The target is a bacterial acyl-CoA thioesterase of the YbgC/FadM family: MQIRVYYEDTDTGGIVYHSNYLNFCERARSETFFQKGLSPDMPTGGFVVKKIIANYLKPAKLGDLLDVKSSLKQIKAASFILIQSVYKDDIKLFEAEIILAYINREGHPQKIEDELKEIIVSLFDG

The starting design is an 84-residue minibinder: SKDEKEYKKVTKEAFGGNEKIPKAYLKLFIKYMANHLKIKEKDITDSFAMKAFSAYLKERIKKGGKKITSKELNKIVDEVAKKQ

Computed backbone of the complex, before any changes:
């Protein structure tokens, strides 16, 4: 998914504020659902970020055109793990391991059953 | 049937002719219906499921894919259940 860096994404030094890489990652994984006619807000519930391990490799700046890539690392019992990376051209600027917990509409963890595994694989492993 | 024809029309609009993803999503919707109505999944007929799922997808299309609240979702399920 391509994202243009605007003023609102940068700090006073003209580089992307560190938390906005996580916003770019969220937009990218949500867009994967929307492009398939789905929503991250599913009948049975949705996903919440449980853990992020982030590496800030090189800065992005105003006007940069970024490419956010998402890959499926693992599907666990009640969560799945994405590797999300931000590139400018072929240069990796940011990479995160993101653990997404599957929760019901009441906010409690629930098992990822085969129906949802099929959706996750279709979205992120192909 | 009328319910199957409507289901095919609405799922084609929502999912662009992909059949695998709508089927998986319908199964998630049936799980929600069963839990809300306090019945077993096997007791939800194909016609009831297709009719309720079609109504849900129409509401999603109308909202442009934005969030449907639990209250709205329950209303959709309840209204279709009354007509069964």
């Amino acid at each position: 998914m391509q994202i243009r860096v605007y003023y609102e994404d940068t700090d006073t030094g003209g580089i992307v504020y560190h938390s906005n890489y996580l916003n770019f990652c969220e937009r990218a994984r949500s867009e994967t659902f929307f492009q398939k006619g789905l929503s991250p807000d599913m009948p049975t519930g949705g996903f919440v970020v449980k853990k992020i391990i982030a590496n800030y490799l090189k800065p992005a700046k105003l006007g940069d055109l970024l490419d956010v890539k998402s890959s499926l690392k693992q599907i666990k019992a009640a969560s799945f793990i994405l590797i999300q990376s931000v590139y400018k051209d072929d240069i990796k600027l940011f990479e995160a391991e993101i653990i997404l917990a599957y929760i019901n509409r009441e906010g409690h963890p629930q098992k990822i059953e085969d129906e949802l595994k099929e959706i996750i694989v279709s979205l992120f492993d192909g | 049937s009328k319910d199957e024809k409507e289901y095919k029309k609405v799922t084609k609009e929502a999912f662009g002719g992909n059949e695998k993803i709508p089927k998986a999503y319908l199964k998630l919707f049936i799980k929600y219906m069963a839990n809300h109505l306090k019945i077993k999944e096997k007791d939800i007929t194909d016609s009831f499921a297709m009719k309720a799922f079609s109504a849900y997808l129409k509401e999603r299309i109308k909202k442009g894919g934005k969030k449907i609240t639990s209250k709205e979702l329950n209303k959709i399920v309840d209204e279709v259940a009354k007509k069964q």

The site centers on a target loop, where nonpolar Leu38, Met42 and Pro43 sit alongside Asp41 and Thr44. Nearby are the target's Arg105 and Glu113 and a helix bearing Glu115 and Ile119. The binder lays its second helix across this surface, with further contacts from its other helices and the loop before helix 4. All structures and outcomes here are computed rather than measured, so every verdict on binding is a prediction drawn from a modeled interface. Each mutant is made from the baseline, the best design so far, and compared with it.

Is the Y25R, K31E mutant a poorer binder of the target than the baseline? Yes, it is predicted to be far poorer. On binder helix 2, Tyr25 rests against the target's Leu38, Met42 and Pro43, while Lys31 forms salt bridges with Glu113 and Glu115. The mutant cannot be placed reliably on the target. A charge in a nonpolar patch and an acid facing two acids are both plausible causes.

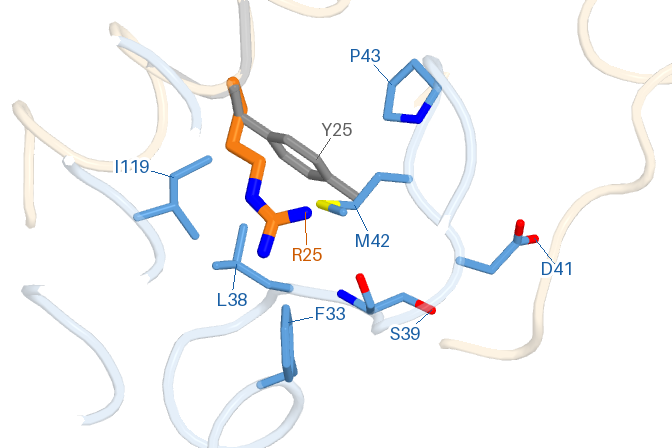
Y25R laid onto the baseline pose near target Leu38, Met42 and Pro43, with the old side chain gray, the new one orange and target residues blue. In every panel, a dashed line is a polar contact in that particular model; a bond that most other predictions lack is treated as absent in the text.

What is the call on A14P with K31Q: keep, cut, or indifferent? Cut; predicted binding worsens sharply, and no dependable pose emerges. Binder Ala14 only grazes the target's Lys36 and Gly37, but proline there could distort helix 1. Glutamine at 31 lacks the charge that pairs with the target's Glu113 and Glu115. Either edit could be responsible.

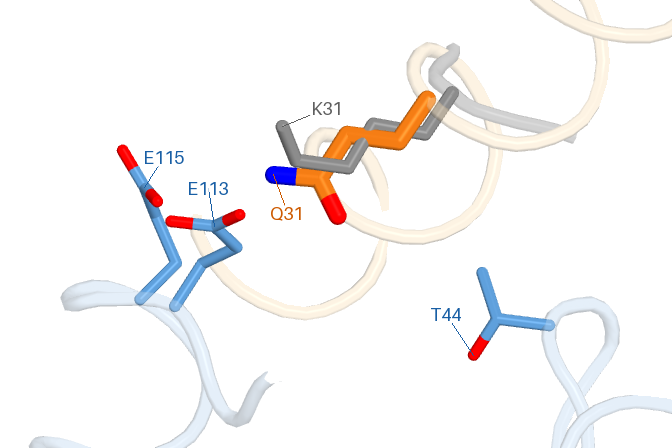
K31Q beside target Thr44, Glu113 and Glu115.

Would ordering I21V with F29L give a better binder than the baseline? No, the prediction is a worse binder, with an uncertain pose. In helix 2, Ile21 contacts the target's Lys36, Leu38 and Ser122, and Phe29 lies against its Pro43. Both replacements stay hydrophobic but are smaller, suggesting that size or shape matters at one or both positions.

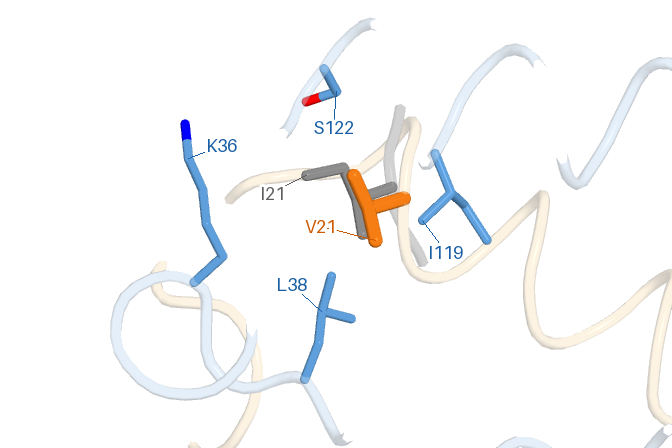
I21V among target Lys36, Leu38, Ile119 and Ser122.

Does Y25I with G65I impair binding to the target? No, it improves predicted binding, and this mutant becomes the baseline. Ile25 keeps tyrosine's contacts with the target's Leu38, Met42 and Pro43 and adds Ile119. In the binder's loop, Ile65 settles against target Phe34, which glycine only brushed. Elsewhere, binder Leu28 trades target Thr44 for Glu113, Ile21 leaves Ser122, and Arg60 loses a hydrogen bond to the Gly37 backbone. Added nonpolar packing may outweigh these losses, though neither edit can be credited alone.

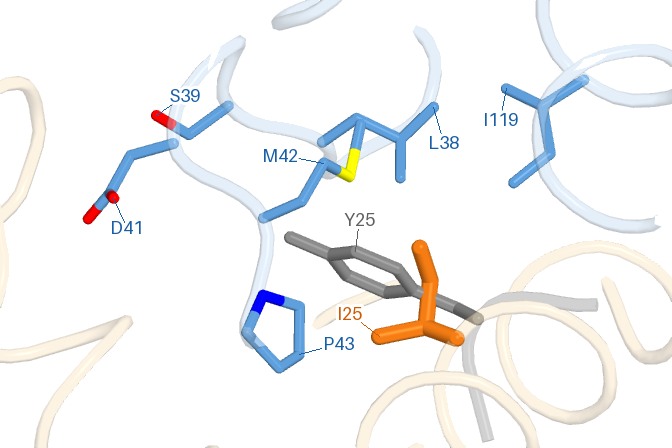
Y25I with target Leu38, Met42, Pro43 and Ile119.

Where does the I68K, L73V mutant stand relative to the baseline? Far behind in predicted binding, with no trustworthy pose. The backbone of binder loop residue Ile68 hydrogen-bonds to the target's Asp41 and Arg105, and Leu73 in helix 4 leans on Pro43 and Arg105. Lysine could make the same backbone bonds, but may unsettle the loop or repel Arg105, while valine has less reach than leucine.

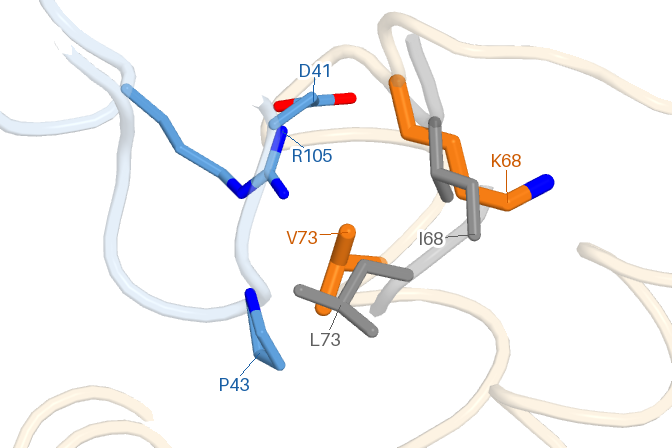
I68K and L73V near target Asp41, Pro43 and Arg105.

Is the K67N, I68R mutant a poorer binder than the baseline? Yes, it is expected to be much poorer, and its placement is unresolved. Asparagine removes the binder's positive charge beside target Asp41, and arginine adds one where the loop's backbone meets Asp41 and Arg105. Isoleucine at 68 may help hold that backbone in position, but neither mutant tests it alone.

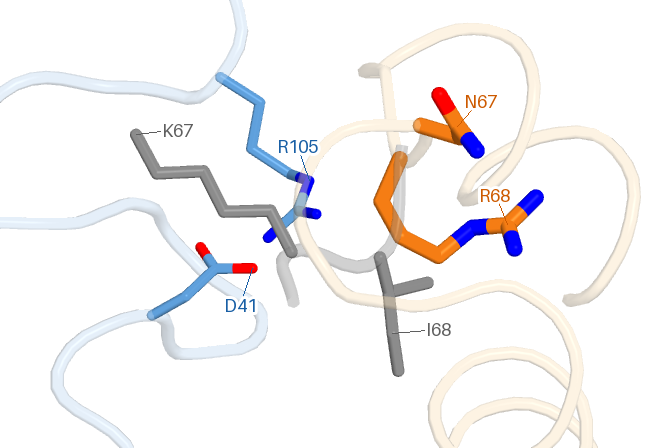
I68R and K67N beside target Asp41 and Arg105.

Keep, cut, or indifferent: what is the call on E13Q with P22G? Keep; predicted binding improves, and both edits join the baseline. Neither position 13 in helix 1 nor position 22 in helix 2 touches the target consistently, before or after. The contacts do not explain the gain.

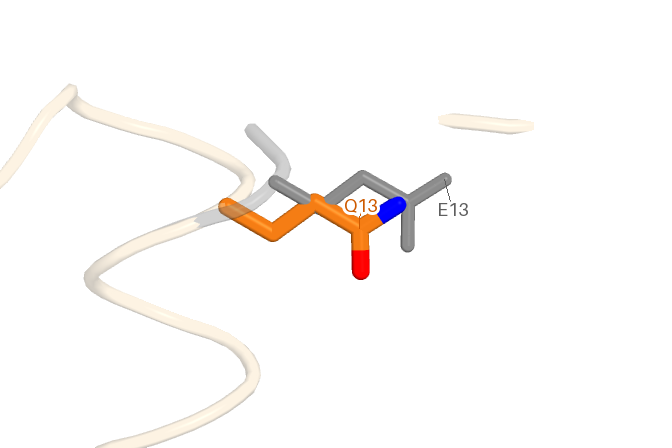
E13Q, with no target residue close enough to be drawn.

Would ordering A24T with F29P give a better binder? No, a far worse one is predicted, without a reliable pose. Binder Ala24 meets target Ile119, and Phe29 meets Pro43. Proline removes the aromatic ring and probably disrupts helix 2, while polar, beta-branched threonine suits a helix less well than alanine.

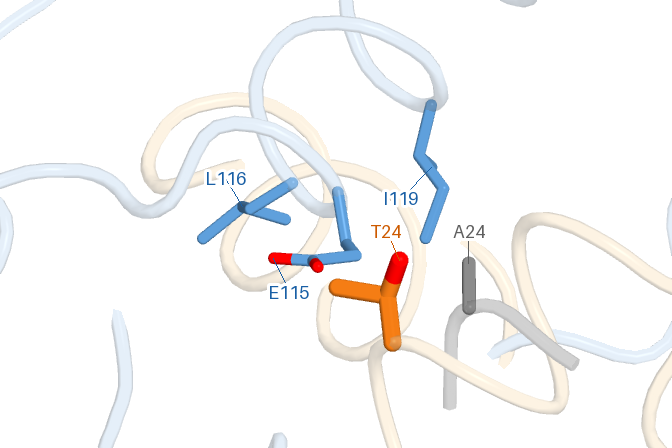
A24T laid onto the baseline pose near target Glu115, Leu116 and Ile119.

Does Y56F with K66E impair binding? Yes, predicted binding is severely impaired. In helix 3, Phe56 retains tyrosine's contact with target Pro43, while loop residue 66 loses its faint touch on Asp41. Binder Leu28 and Arg60 also part from target Pro43 and Ser39, respectively. An acid near Asp41 or the missing hydroxyl could be costly, but these modest contact changes do not fully explain the drop.

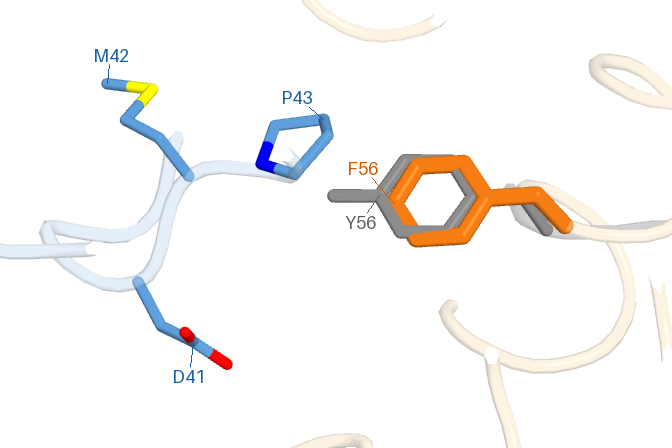
Y56F next to target Asp41, Met42 and Pro43.

Where does L28F with F29L stand against the baseline? Far behind in predicted binding. In the baseline, both helix 2 residues press against target Pro43, and Leu28 also reaches Glu113. The mutant has no well-defined pose, which suggests that a ring and a branched chain cannot simply swap places around that proline.

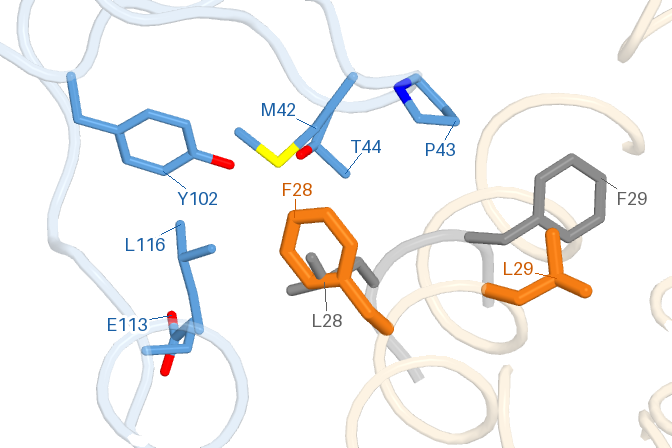
L28F and F29L with target Met42, Pro43, Thr44, Glu113 and Leu116.

Is the K31R, L73H mutant a poorer binder than the baseline? Yes, far poorer by prediction, and its position on the target is uncertain. Binder Lys31 touches target Thr44 and forms a salt bridge with Glu113; arginine preserves the charge but changes the shape. Histidine puts a polar ring where Leu73 meets the target's Pro43 and Arg105. The two effects cannot be separated.

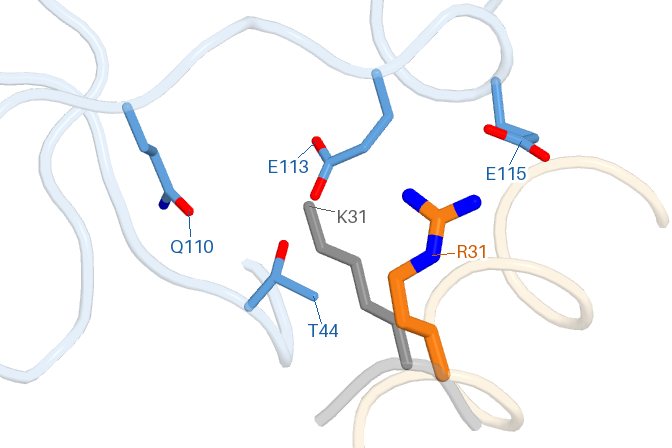
K31R near target Thr44, Gln110, Glu113 and Glu115.

What is the call on K27R with L73Y: keep, cut, or indifferent? Cut; modeled binding worsens greatly. Arg27 in helix 2 contacts target Glu115 as lysine does, and Tyr73 keeps Pro43 and Arg105 while adding a hydrogen bond to the latter. However, binder Ile25 and Leu28 both lose target Pro43. A bulkier side chain may shift helix 2 off the loop, at a cost the new bond does not repay.

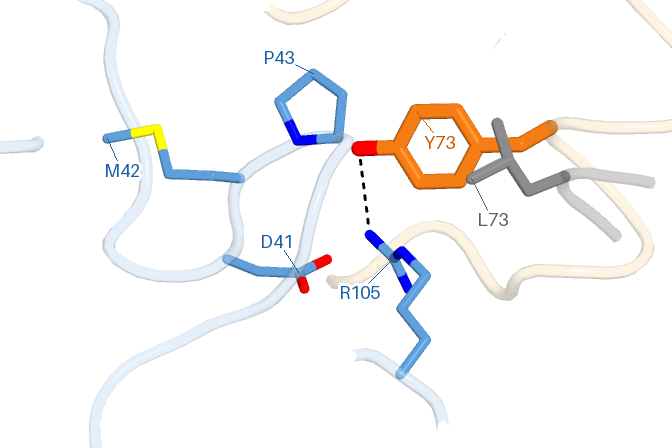
L73Y beside target Asp41, Met42, Pro43 and Arg105.

Would ordering K20D with I65R give a better binder? No, predicted binding is about equivalent, so the baseline stays. Position 20 in helix 2 loses a marginal contact with target Glu118. Arg65 still lies against target Phe34 and adds a salt bridge to the target's Glu31, while binder Lys27 gains one to Glu115. Arginine's carbon chain may substitute for isoleucine, and exposed salt bridges often yield little because water competes for the charges.

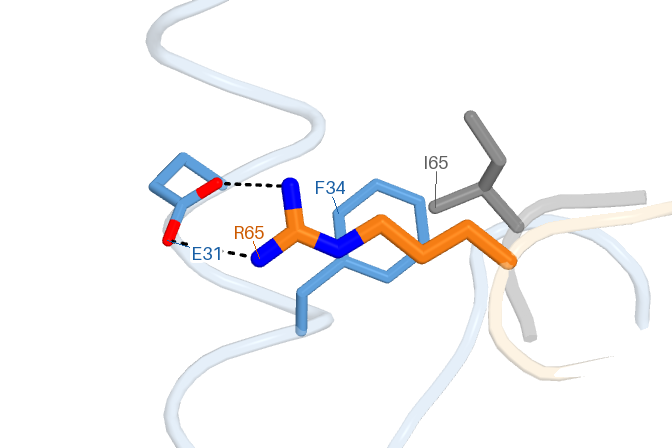
I65R with target Glu31 and Phe34.

Does L28Q with Y32H impair binding? Yes, computed binding falls steeply, and no convincing pose remains. In helix 2, Leu28 contacts the target's Pro43 and Glu113, and Tyr32 spans Pro43, Thr44 and Arg105. A polar amide and a smaller, more polar ring probably cover the proline less well, though their shares of the loss are unknown.

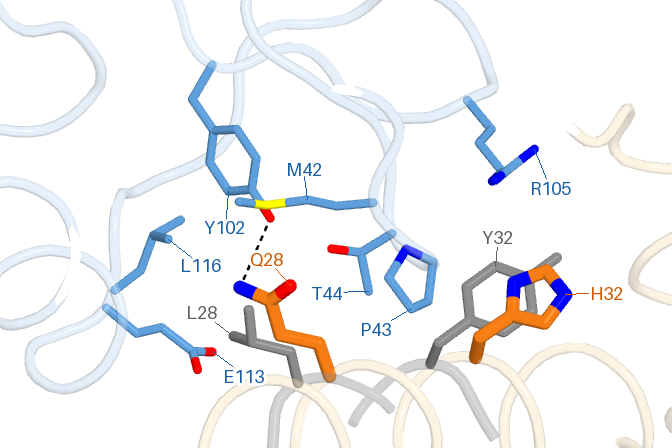
L28Q and Y32H around target Pro43, Thr44, Arg105 and Glu113.

Where does the A24L, K38G mutant stand relative to the baseline? Ahead in predicted binding, so both edits are carried forward. Ala24 reaches only target Ile119, whereas Leu24 also lies along Glu115 and Glu118. Binder Ile21 gains target Lys36 and Leu28 gains Glu115, although Lys31 loses Thr44 and its salt bridge to Glu113. Binder loop position 38 has no lasting target contact either way. Fuller packing by leucine is a likely explanation, but glycine may contribute indirectly.

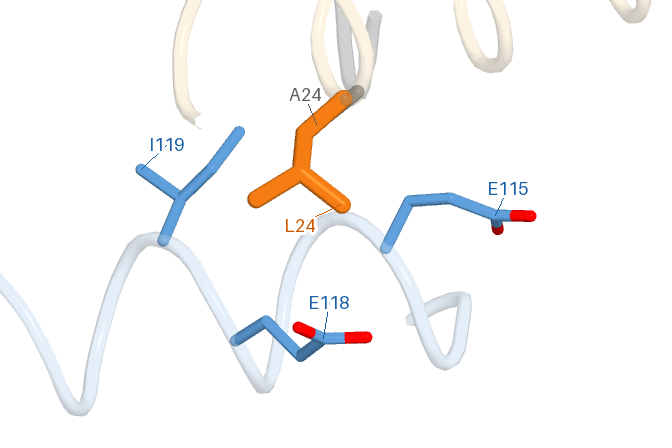
A24L beside target Glu115, Glu118 and Ile119.

Is the I65K, T69Q mutant a poorer binder than the baseline? No, it is predicted to be about equivalent, and the baseline is retained. Like arginine, Lys65 keeps the contact with target Phe34 and pairs with the target's Glu31. Binder loop residue 69 only skims Arg105 as either threonine or glutamine. Again, an extra salt bridge brings no evident gain.

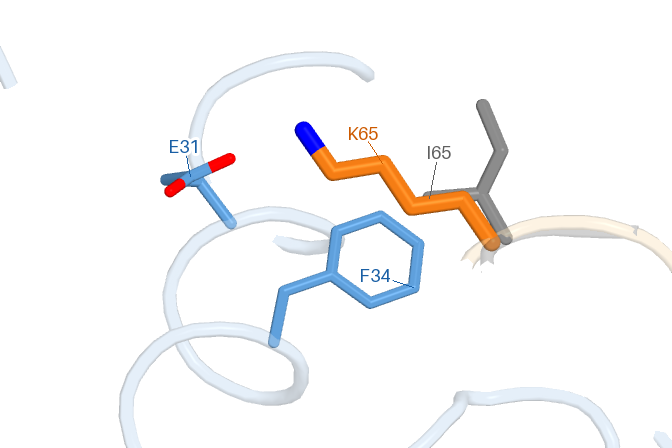
I65K with target Glu31 and Phe34.

Keep, cut, or indifferent: what is the call on K27A with L73V? Cut; predicted binding is much worse. Ala27 still touches target Glu115 but offers no opposing charge. Val73 loses target Pro43 and scarcely reaches Arg105, even as binder Ser70 gains packing and a hydrogen bond to that arginine's backbone. Valine may be too short here, although it is never tested alone.

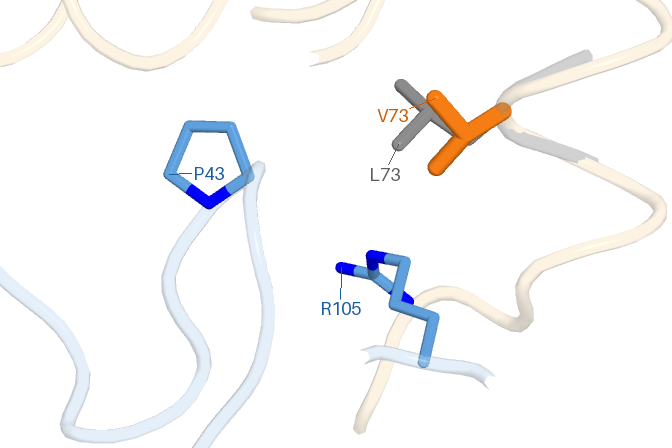
L73V near target Pro43 and Arg105.

The best design overall carries E13Q, P22G, A24L, Y25I, K38G and G65I, and is predicted to bind far better than the start, with a confidently modeled interface: SKDEKEYKKVTKQAFGGNEKIGKLILKLFIKYMANHLGIKEKDITDSFAMKAFSAYLKERIKKGIKKITSKELNKIVDEVAKKQ

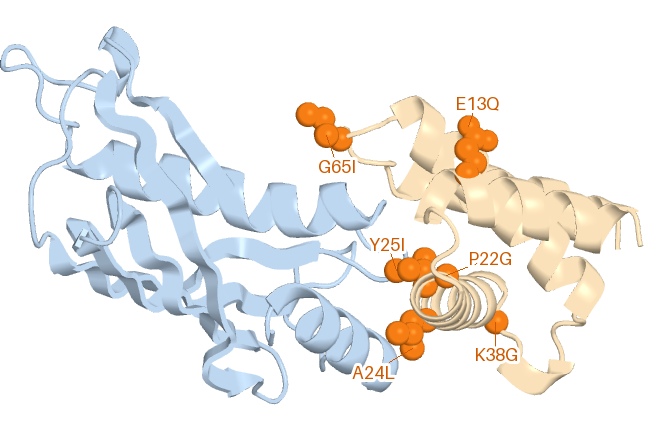
The final complex, with the target pale blue, the binder pale orange and side chains that differ from the start as orange spheres.

The predictions favor a closely fitted nonpolar surface around the target's Pro43, supplied by binder Leu28, Phe29, Tyr32, Tyr56 and Leu73. Beside it, Phe15, Ile21 and Ile25 cover target Leu38, and aliphatic side chains at 24 and 25 reach Ile119. Polar contacts complete the site: binder Arg60 pairs with target Asp41, Lys67 lies against it, the Ile68 backbone bonds to Asp41 and Arg105, and Lys27 and Lys31 face Glu115 and Glu113. Position 65 appears to need only enough side chain to meet target Phe34, with isoleucine, arginine and lysine all tolerated.

Because the edits come in pairs, lessons about single positions remain inferences. The predictions argue against charges at binder positions 25 and 68, acids near the target's acids, new prolines within helices, and changes of size or polarity among the residues enclosing Pro43. They favor preserving that fit and extending nonpolar packing at its edges over adding hydrogen bonds or salt bridges.